# Shaping a minibinder against a Polaribacter DUF4402 protein

The target is a DUF4402 domain-containing protein from Polaribacter: MKSLYKYDTYIKLLFLVALCYTKKTSGQPPVLPQRAITVYASQNLNFGLFYDSDGSGGSVTLDSQGNRTVTGTINTLPSYPGTPALFEIKLCQGRAITISYQPTSILTAANGDEIILEIGPTQKGGNGAVFATENNCNFITILRVGGTLIIPPNTKAGIFSGDFEISFDQQ

The starting design is a 68-residue minibinder: MKFRYIVRYKDENGEEREAVFESDSLLEVIEKILKKFGDDISTKFIMPFLLSPEEAKEAEEEEKRRKQ

Structure prediction before any mutation:
């Protein structure tokens, strides 16, 4: 029988998995040719509030700097802006980071309607981009990630949800 | 007037669940949803809100009332 304590435990286990990545990389003796990367997600990707004025569909794009643009009959609410995802990346050893992600995902509402999420590009480039970092444990790189929502015609108002995955690998 | 939103999510066991959020204030119900899922879930979970034109008008009117 599962309880709310186990839900909290699952959240803590996911957090521990991230900590295990740091522990695996940080606990080694000297002279090891190994990678040490820590990633902390500090801000969610959020498109703010928007609506479709006549149901013709369109898109809302949030760039990596937080600017929104729309196409079709999509409109935004200026008082409710979006934010890019923010990742804080620390690389203690190594020279570069490769960014990878599933470029599209389906987001679903309770009524079964679907919209499409396109991830990126990131501040450092698109899927598969490589960027150089400081080889320094004291340096934290901030990476901003934007995206685009594609809203088909006749999509009903509602809340959509889904997951996306983005990975950072030391080269 | 009461605003009602349904959110689908996976619980601690990986099972699909629905949560219902209601309030007399549209902005309050949206804030409740963002509080629940924005604080407890990593950036791997995304939850956009598509408003109807009527809901968008109400949100702007509520914002004006909040600012006085």
């Amino acid at each position: 029988m599962k309880s709310l304590y186990k839900y909290d435990t699952y959240i803590k286990l996911l957090f521990l998995v991230a900590l295990c990545y740091t522990k695996k990389t940080s606990g080694q003796p000297p002279v090891l040719p190994q990678r040490a990367i820590t990633v902390y997600a500090s801000q969610n990707l959020n498109f703010g509030l928007f609506y479709d004025s006549d149901g013709s569909g369109g898109s809302v794009t949030l760039d990596s700097q937080g600017n929104r643009t729309v196409t079709g009959t999509i409109n935004t609410l200026p008082s409710y802006p979006g934010t890019p995802a923010l990742f804080e990346i620390k690389l203690c050893q190594g020279r570069a980071i490769t960014i990878s992600y599933q470029p599209t995902s389906i987001l679903t509402a309770a009524n079964g309607d679907e919209i499409i999420l396109e991830i990126g590009p990131t501040q450092k480039g698109g899927n598969g981009a490589v960027f150089a970092t400081e080889n320094n444990c004291n340096f934290i790189t901030i990476l901003r990630v934007g995206g685009t929502l594609i809203i088909p015609p006749n999509t009903k108002a509602g809340i959509f949800s889904g997951d996306f995955e983005i990975s950072f690998d030391q080269q | 007037m009461k605003f009602r939103y349904i959110v689908r999510y996976k619980d601690e066991n990986g099972e699909e669940r629905e949560a219902v959020f209601e309030s007399d204030s549209l902005l309050e119900v949206i804030e409740k949803i963002l509080k629940k899922f924005g604080d407890d879930i990593s950036t791997k979970f995304i939850m956009p809100f598509l408003l109807s034109p009527e809901e968008a008008k109400e949100a702007e009117e509520e914002e004006k009332r909040r600012k006085q």

The binder's third strand pairs with target strands on either side, around target F50 and along target G158 to F164. Its first strand lies near target A110 and I159, and its helices reach target L49, Y51, L77 and Y80. All structures and binding effects here are computed predictions, and experiments might show otherwise.

Each round mutates the parent, the best design so far, which is replaced only when a variant improves on it. Residues belong to the binder unless marked as the target's.

## The strands and their flanking helices

Round 1. If R8->M/A56->E is made, the binder is predicted to bind the target worse. In the first strand, M8 keeps a backbone hydrogen bond to target S161 but loses arginine's hold on target A110. In the second helix, E56 still meets target Y51 and L77, yet P53, E60 and E63 all lose contacts. A larger, charged residue may unsettle this helix, though either mutation could be responsible.

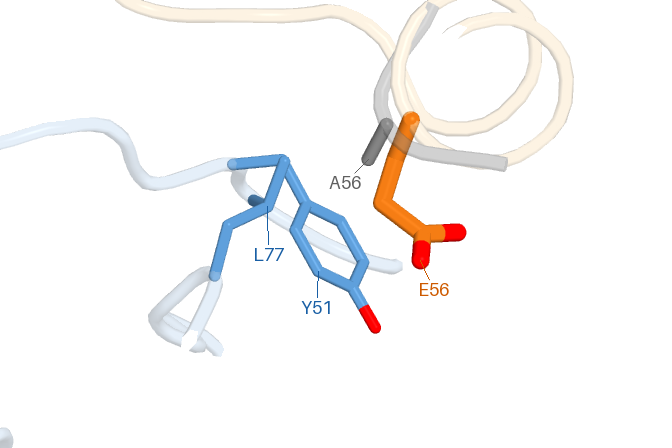
A56->E beside target Y51 and L77, with the old side chain gray, the new one orange and target residues blue. Only one of the repeated predictions is pictured each time, with dashes for its possible hydrogen bonds; the text goes by what most predictions agree on, which may be fewer bonds.

Round 2. The modelled grip of the R8->L/L27->M variant neither tightens nor loosens. L8 gives up the hydrogen bond to the backbone of target A110 but rests against target A109 and A110. In the first helix, M27 touches target Y80 as leucine does. Arginine's side-chain bond therefore looks dispensable.

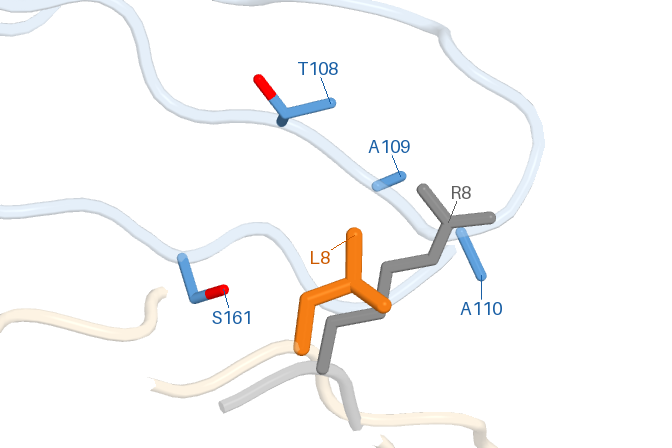
R8->L with target T108, A109, A110 and S161.

Round 3. Should E12->D/F45->L be adopted, the target is expected to be held about equally tightly. Loop position 12 has no lasting contact either way. In the third strand, F45 lies against target S161, while L45 only grazes target S161 to D163, suggesting that the ring contributes little here.

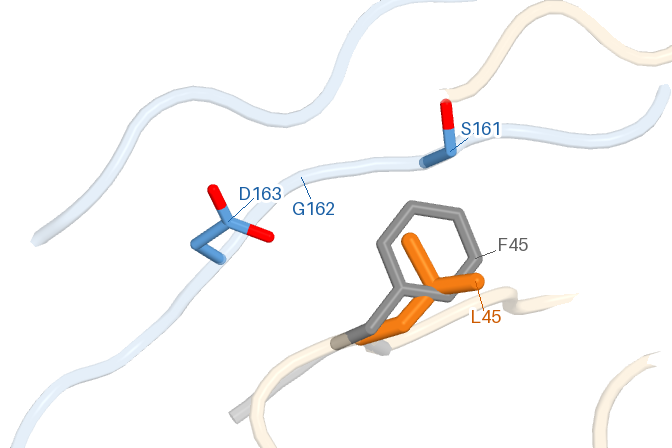
F45->L with target S161, G162 and D163.

Round 4. I33->V/L50->E appears to impair predicted binding severely. In the parent, I33 of the first helix only brushes target I159, whereas L50 of the third strand nestles among target F50, Y51, T155, A157 and F160. The variant cannot be placed reliably, so its contacts are unknown. The cost of burying a charge in that largely hydrophobic pocket is a plausible cause.

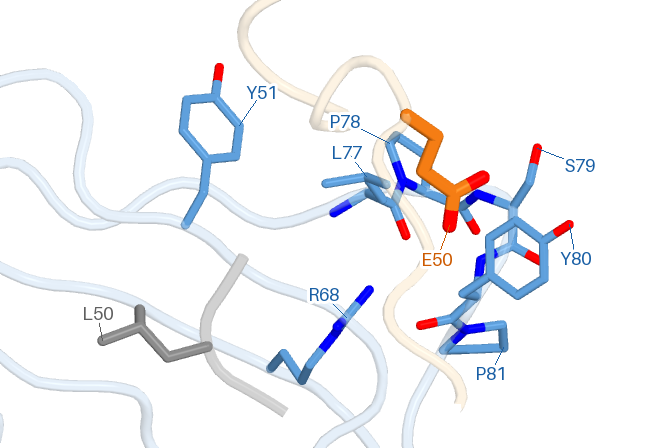
L50->E, with the variant laid onto the parent's pose and target Y51, R68 and L77 to P81 drawn.

Round 5. With Y5->L/R8->P, the binder is predicted to bind worse. L5 preserves the contact with target I159, but P8 loses touch with target A110 and S161, and the binder shifts. Proline lacks a backbone amide hydrogen and fits poorly in strands, which may account for the loss.

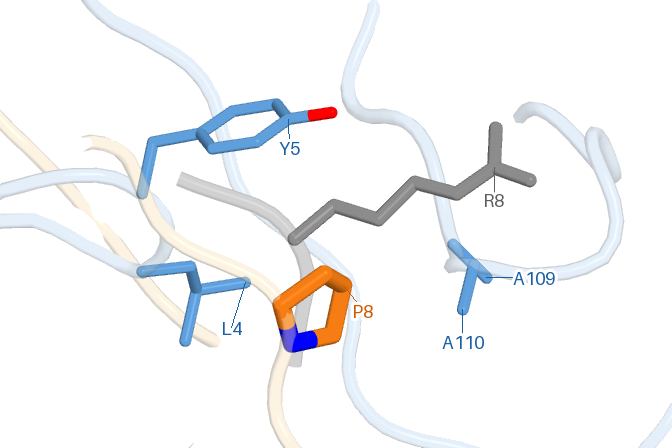
R8->P with target L4, Y5, A109 and A110.

Round 6. The computed grip of the I30->S/E60->M variant loosens. In the first helix, the small, polar S30 loses isoleucine's contact with target L49. In the second, M60 still meets target L77, while E63 lets go of target Y80 and hydrogen-bonds to target S79. Lost hydrophobic contact at position 30 is a reasonable suspect, but it is not tested alone.

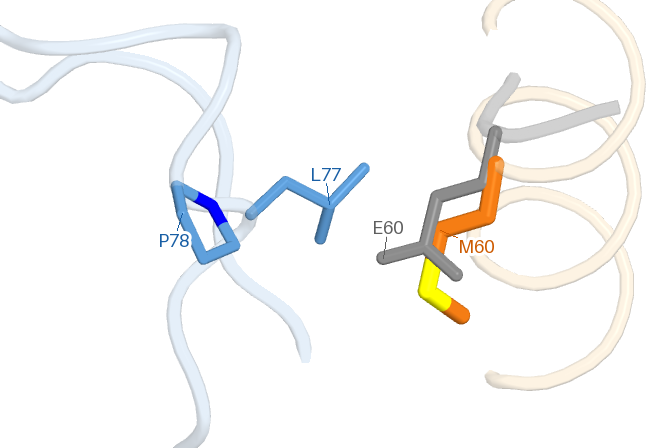
E60->M with target L77 and P78.

Round 7. Should R8->L/I30->L be adopted, the predicted hold on the target stays about the same. L8 again trades a side-chain hydrogen bond for nonpolar contact, here along target T108 to A110. Unlike serine, L30 stays against target L49, consistent with that position needing hydrophobic bulk more than one exact shape.

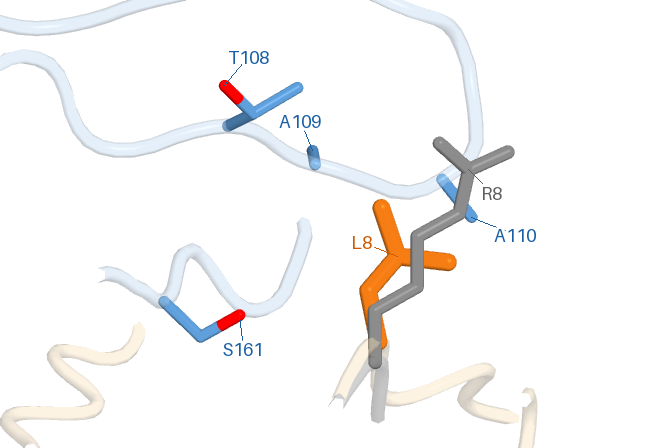
R8->L beside target T108 to A110 and S161.

## The central strand, the loops and the second helix

Round 8. I46->V/A59->V appears to have no real effect on predicted binding. The shorter V46 remains among target L45, F47, L117 and F164 and keeps its backbone bond to target G162, but no longer reaches target L107. In the second helix, V59 turns a glancing contact with target L77 into fuller contact with target L77 and Y80. The changes may offset each other, or both may be minor.

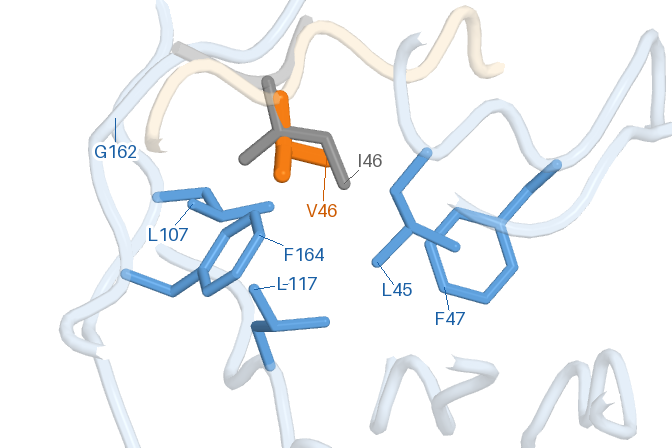
I46->V among target L45, F47, L107, L117, G162 and F164.

Round 9. If E12->Q/N13->D is made, the binder is expected to bind about equally well. Neither loop position engages the target steadily before or after, so moving a negative charge along this loop presumably matters little to the interface.

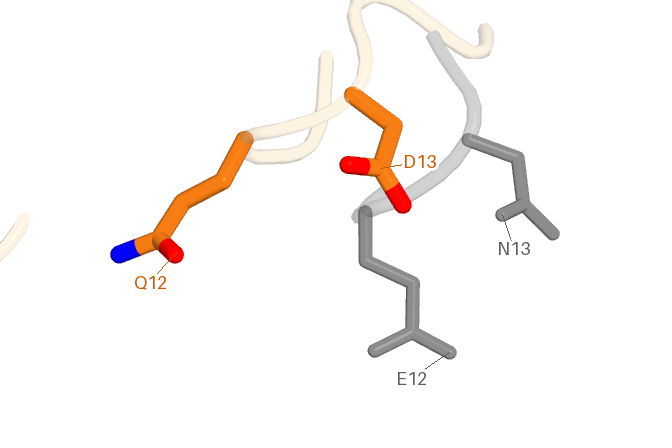
E12->Q/N13->D, with the parent laid onto the new pose and no target residue near enough to draw.

Round 10. The predicted grip of the K44->G/L50->F variant is essentially unchanged. In the loop before the third strand, G44 keeps the backbone bond to target F164, which needs no side chain. The binder's F50 retains leucine's contacts and also reaches target D52, I151 and K156. The pocket seems to have room for a ring, although the extra contact brings no net gain in this pair.

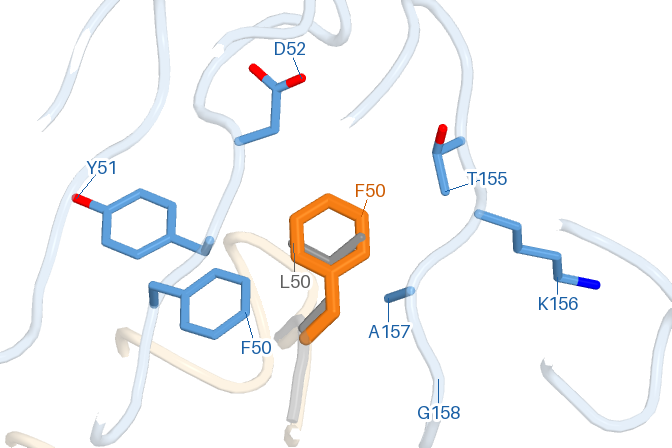
L50->F with target F50 to D52 and T155 to G158.

Round 11. Should A56->L/A59->G be adopted, the target is predicted to be held far more weakly. The parent's A56 sits against target Y51 and L77, and A59 skims the latter. No trustworthy arrangement emerges for the variant. Leucine may crowd a close fit and glycine may destabilize the helix, but contacts cannot confirm either idea.

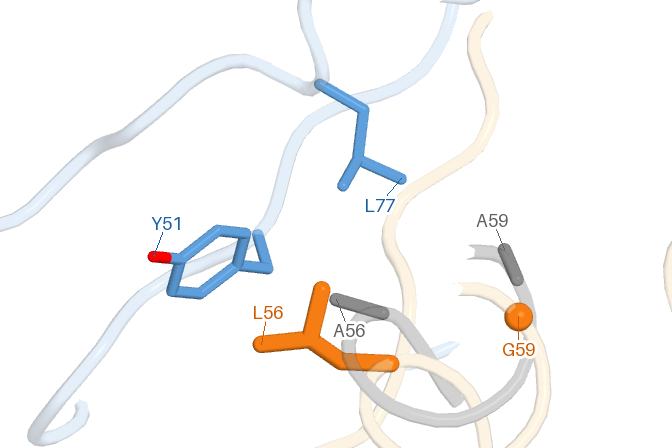
A56->L/A59->G with target Y51 and L77.

Round 12. L50->K/S52->R appears to impair modelled binding greatly. K50 stays in the pocket and even hydrogen-bonds to the backbone of target T155, but loses target Y51. Loop residue R52 leans on target A157, which serine only grazes. Farther off, K44 loses its backbone bond to target F164, and I46 parts from target L117. One hydrogen bond probably cannot repay the cost of stripping water from lysine's charge, though R52 may share the blame.

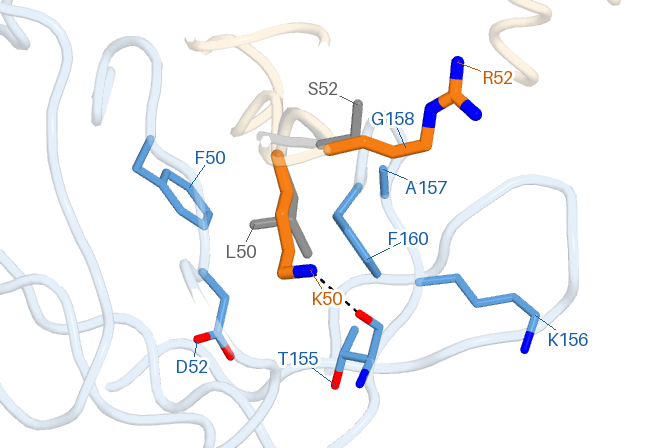
L50->K/S52->R with target F50, D52, T155 to G158 and F160.

Round 13. If P48->A/E60->R is made, the binder is predicted to bind better, and this variant becomes the parent. In the third strand, A48 keeps the contact with target F50 and the backbone bond to target F160, though it loses proline's side-chain contacts with target L107, L149 and F160. R60 leaves target L77 to hydrogen-bond with target Y51, and E31 replaces E63 in bonding to target Y80. Alanine supplies an amide hydrogen and may allow more regular strand pairing, but the gain could come from either mutation.

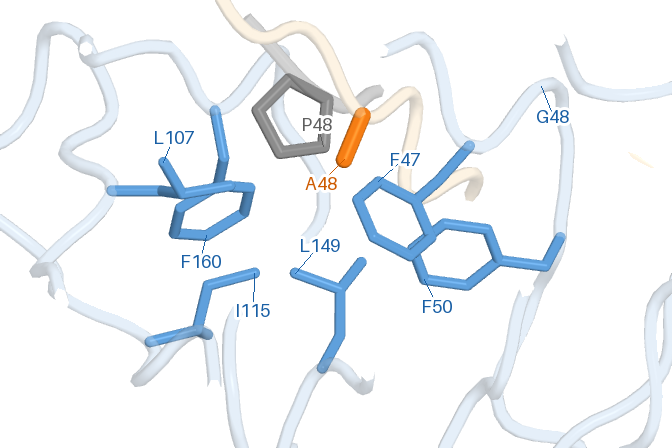
P48->A with target F47, G48, F50, L107, I115, L149 and F160.

## The pocket beside target F160 and the interface rim

Round 14. The modelled grip of the L50->E/E63->D variant loosens. E50 keeps its backbone bond to target G158 but loses target Y51 and T155, and its negative charge lands close to target D52. D63 still hydrogen-bonds to target S79, with less contact overall. Charge burial and repulsion at position 50 offer the likelier explanation.

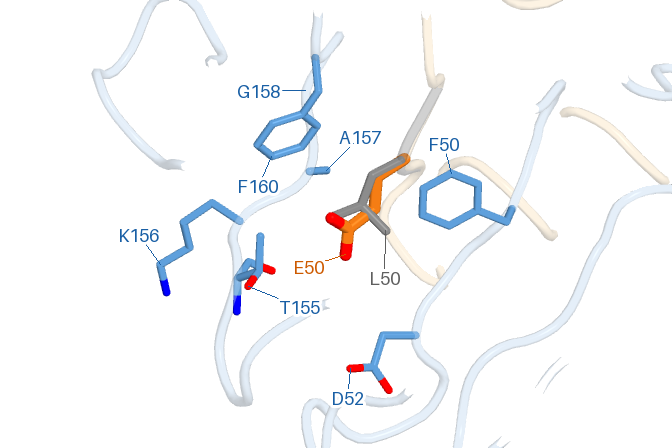
L50->E with target F50, D52, T155 to G158 and F160.

Round 15. Should I41->L/A56->V be adopted, the target is expected to be held about as tightly. Loop residue L41 settles against target Y40 and S42, whereas isoleucine only brushes target A41. V56 keeps alanine's contact with target Y51. In this parent, position 56 seems to tolerate a modest increase in nonpolar size.

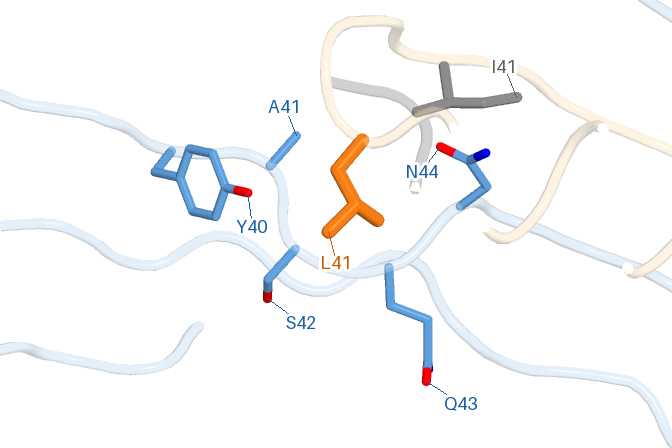
I41->L beside target Y40 to N44.

Round 16. R8->K/E63->R appears to leave predicted binding where it is. K8 preserves the contacts with target A110 and S161, and R63 hydrogen-bonds to target S79 as glutamate does. Serine can both donate and accept hydrogen bonds, which may explain why the charge reversal is tolerated.

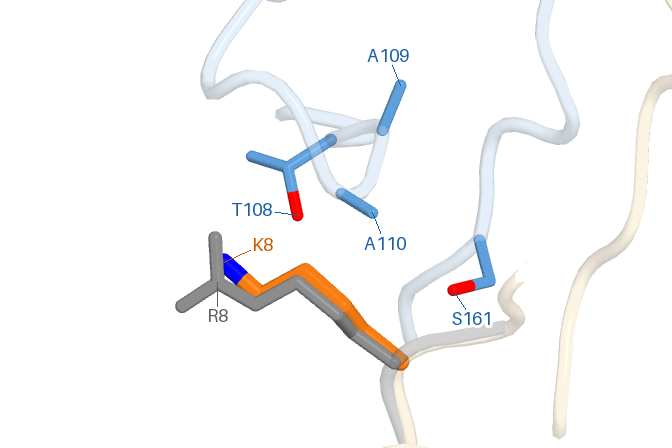
R8->K with target T108 to A110 and S161, the parent laid onto the new pose.

Round 17. With M47->L/L50->Y, the binder is predicted to bind better, and both mutations pass into the parent. L47 keeps the backbone bonds that M47 now makes to target L45 and F47, while losing contact with target N46. Y50 retains leucine's contacts, extends to target D52, I151 and K156, and hydrogen-bonds to the backbone of target T155. Phenylalanine reaches the same residues in round 10 without a gain, so tyrosine's uncharged hydroxyl may matter. However, the parent and the accompanying mutation also differ.

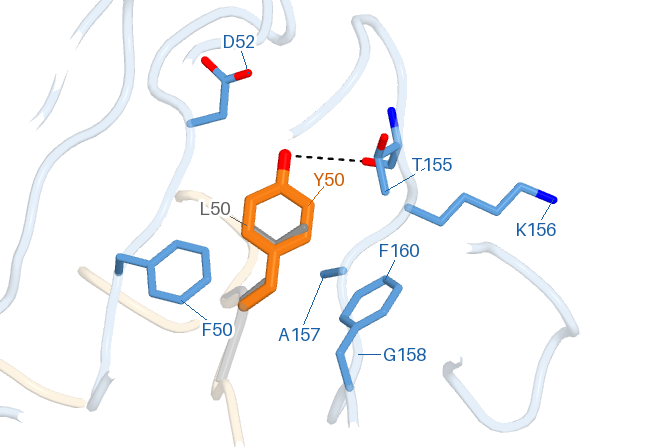
L50->Y with target F50, D52, T155 to G158 and F160.

## The third strand and its entry loop

Round 18. The computed grip of the K44->V/F49->L variant loosens sharply. V44 touches target F87 and F164 but forfeits the backbone bond to target F164 and the salt bridge this parent makes with target E165. L49 keeps phenylalanine's partners, target G48, L49, F50 and I159, while the second helix loses contacts with target S79 and Y80. A distorted strand entry or the missing ring's broad surface could each explain the drop.

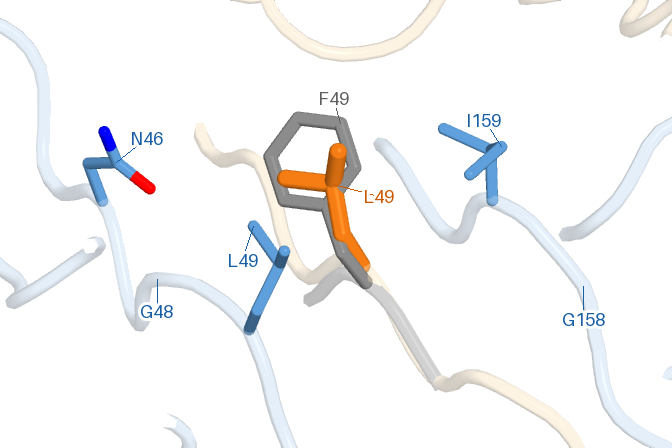
F49->L with target N46, G48, L49, G158 and I159.

Round 19. Should E31->D/K44->G be adopted, the target is predicted to be held more tightly, and both mutations are kept. In the first helix, D31 maintains the hydrogen bond to target Y80 with a shorter side chain. G44 gives up the salt bridge to target E165 but preserves the backbone bond to target F164. Elsewhere, L34 meets target Y80 and R8 bonds to target T108. Since the round 10 pair containing G44 is neutral, aspartate may help by drawing the helix closer, though no variant isolates it.

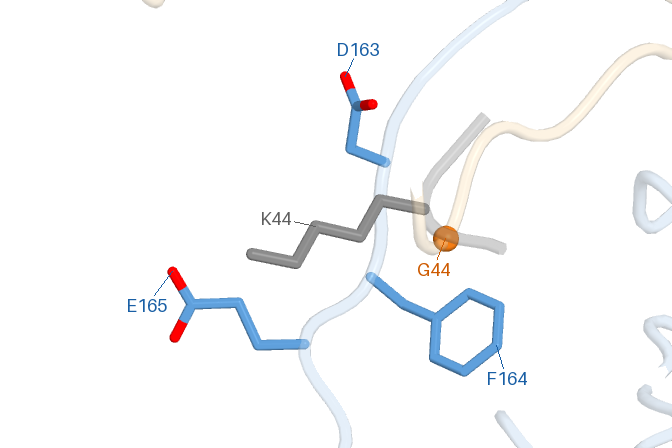
K44->G with target D163, F164 and E165.

## What this target wants from a binder

The best design overall comes from round 19 and carries E31->D/K44->G/M47->L/P48->A/L50->Y/E60->R. It is predicted to bind far better than the start, with a confidently modelled interface.

Its sequence is: MKFRYIVRYKDENGEEREAVFESDSLLEVIDKILKKFGDDISTGFILAFYLSPEEAKEAREEEKRRKQ

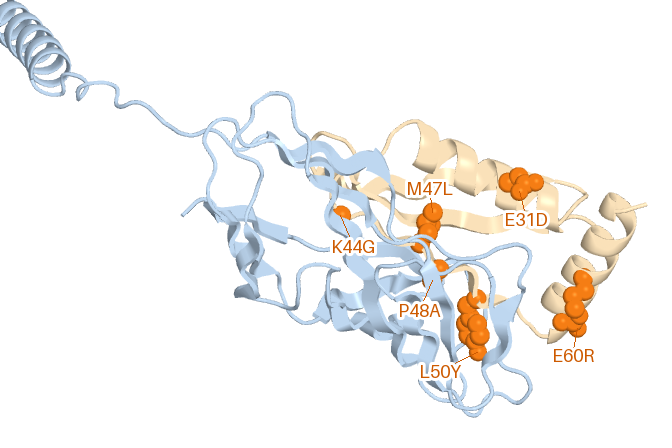
The whole final complex, with the target pale blue, the binder pale orange and side chains that differ from the start as orange spheres.

The predictions favor a central strand whose backbone pairs with the target on both sides, across binder positions 44 to 51. Along it, they support isoleucine or valine at 46, alanine at 48, phenylalanine at 49 and a large, uncharged residue at 50, where the best design has tyrosine. At 44, the backbone bond to target F164 seems more valuable than the salt bridge, and glycine suffices.

Around that strand, they favor a hydrophobic residue at 30, a small nonpolar one at 56, and hydrogen-bond partners for the target's tyrosines: D31 for target Y80 and R60 for target Y51. Position 8 accepts arginine, lysine or leucine, and the tested changes at 12 and 13 make little difference.

The clearest thing to avoid is a charge of either sign at 50. Proline at 8, serine at 30, glutamate at 56, and the pairs A56->L/A59->G and K44->V/F49->L also accompany weaker predicted binding, although paired mutations leave each residue's share uncertain.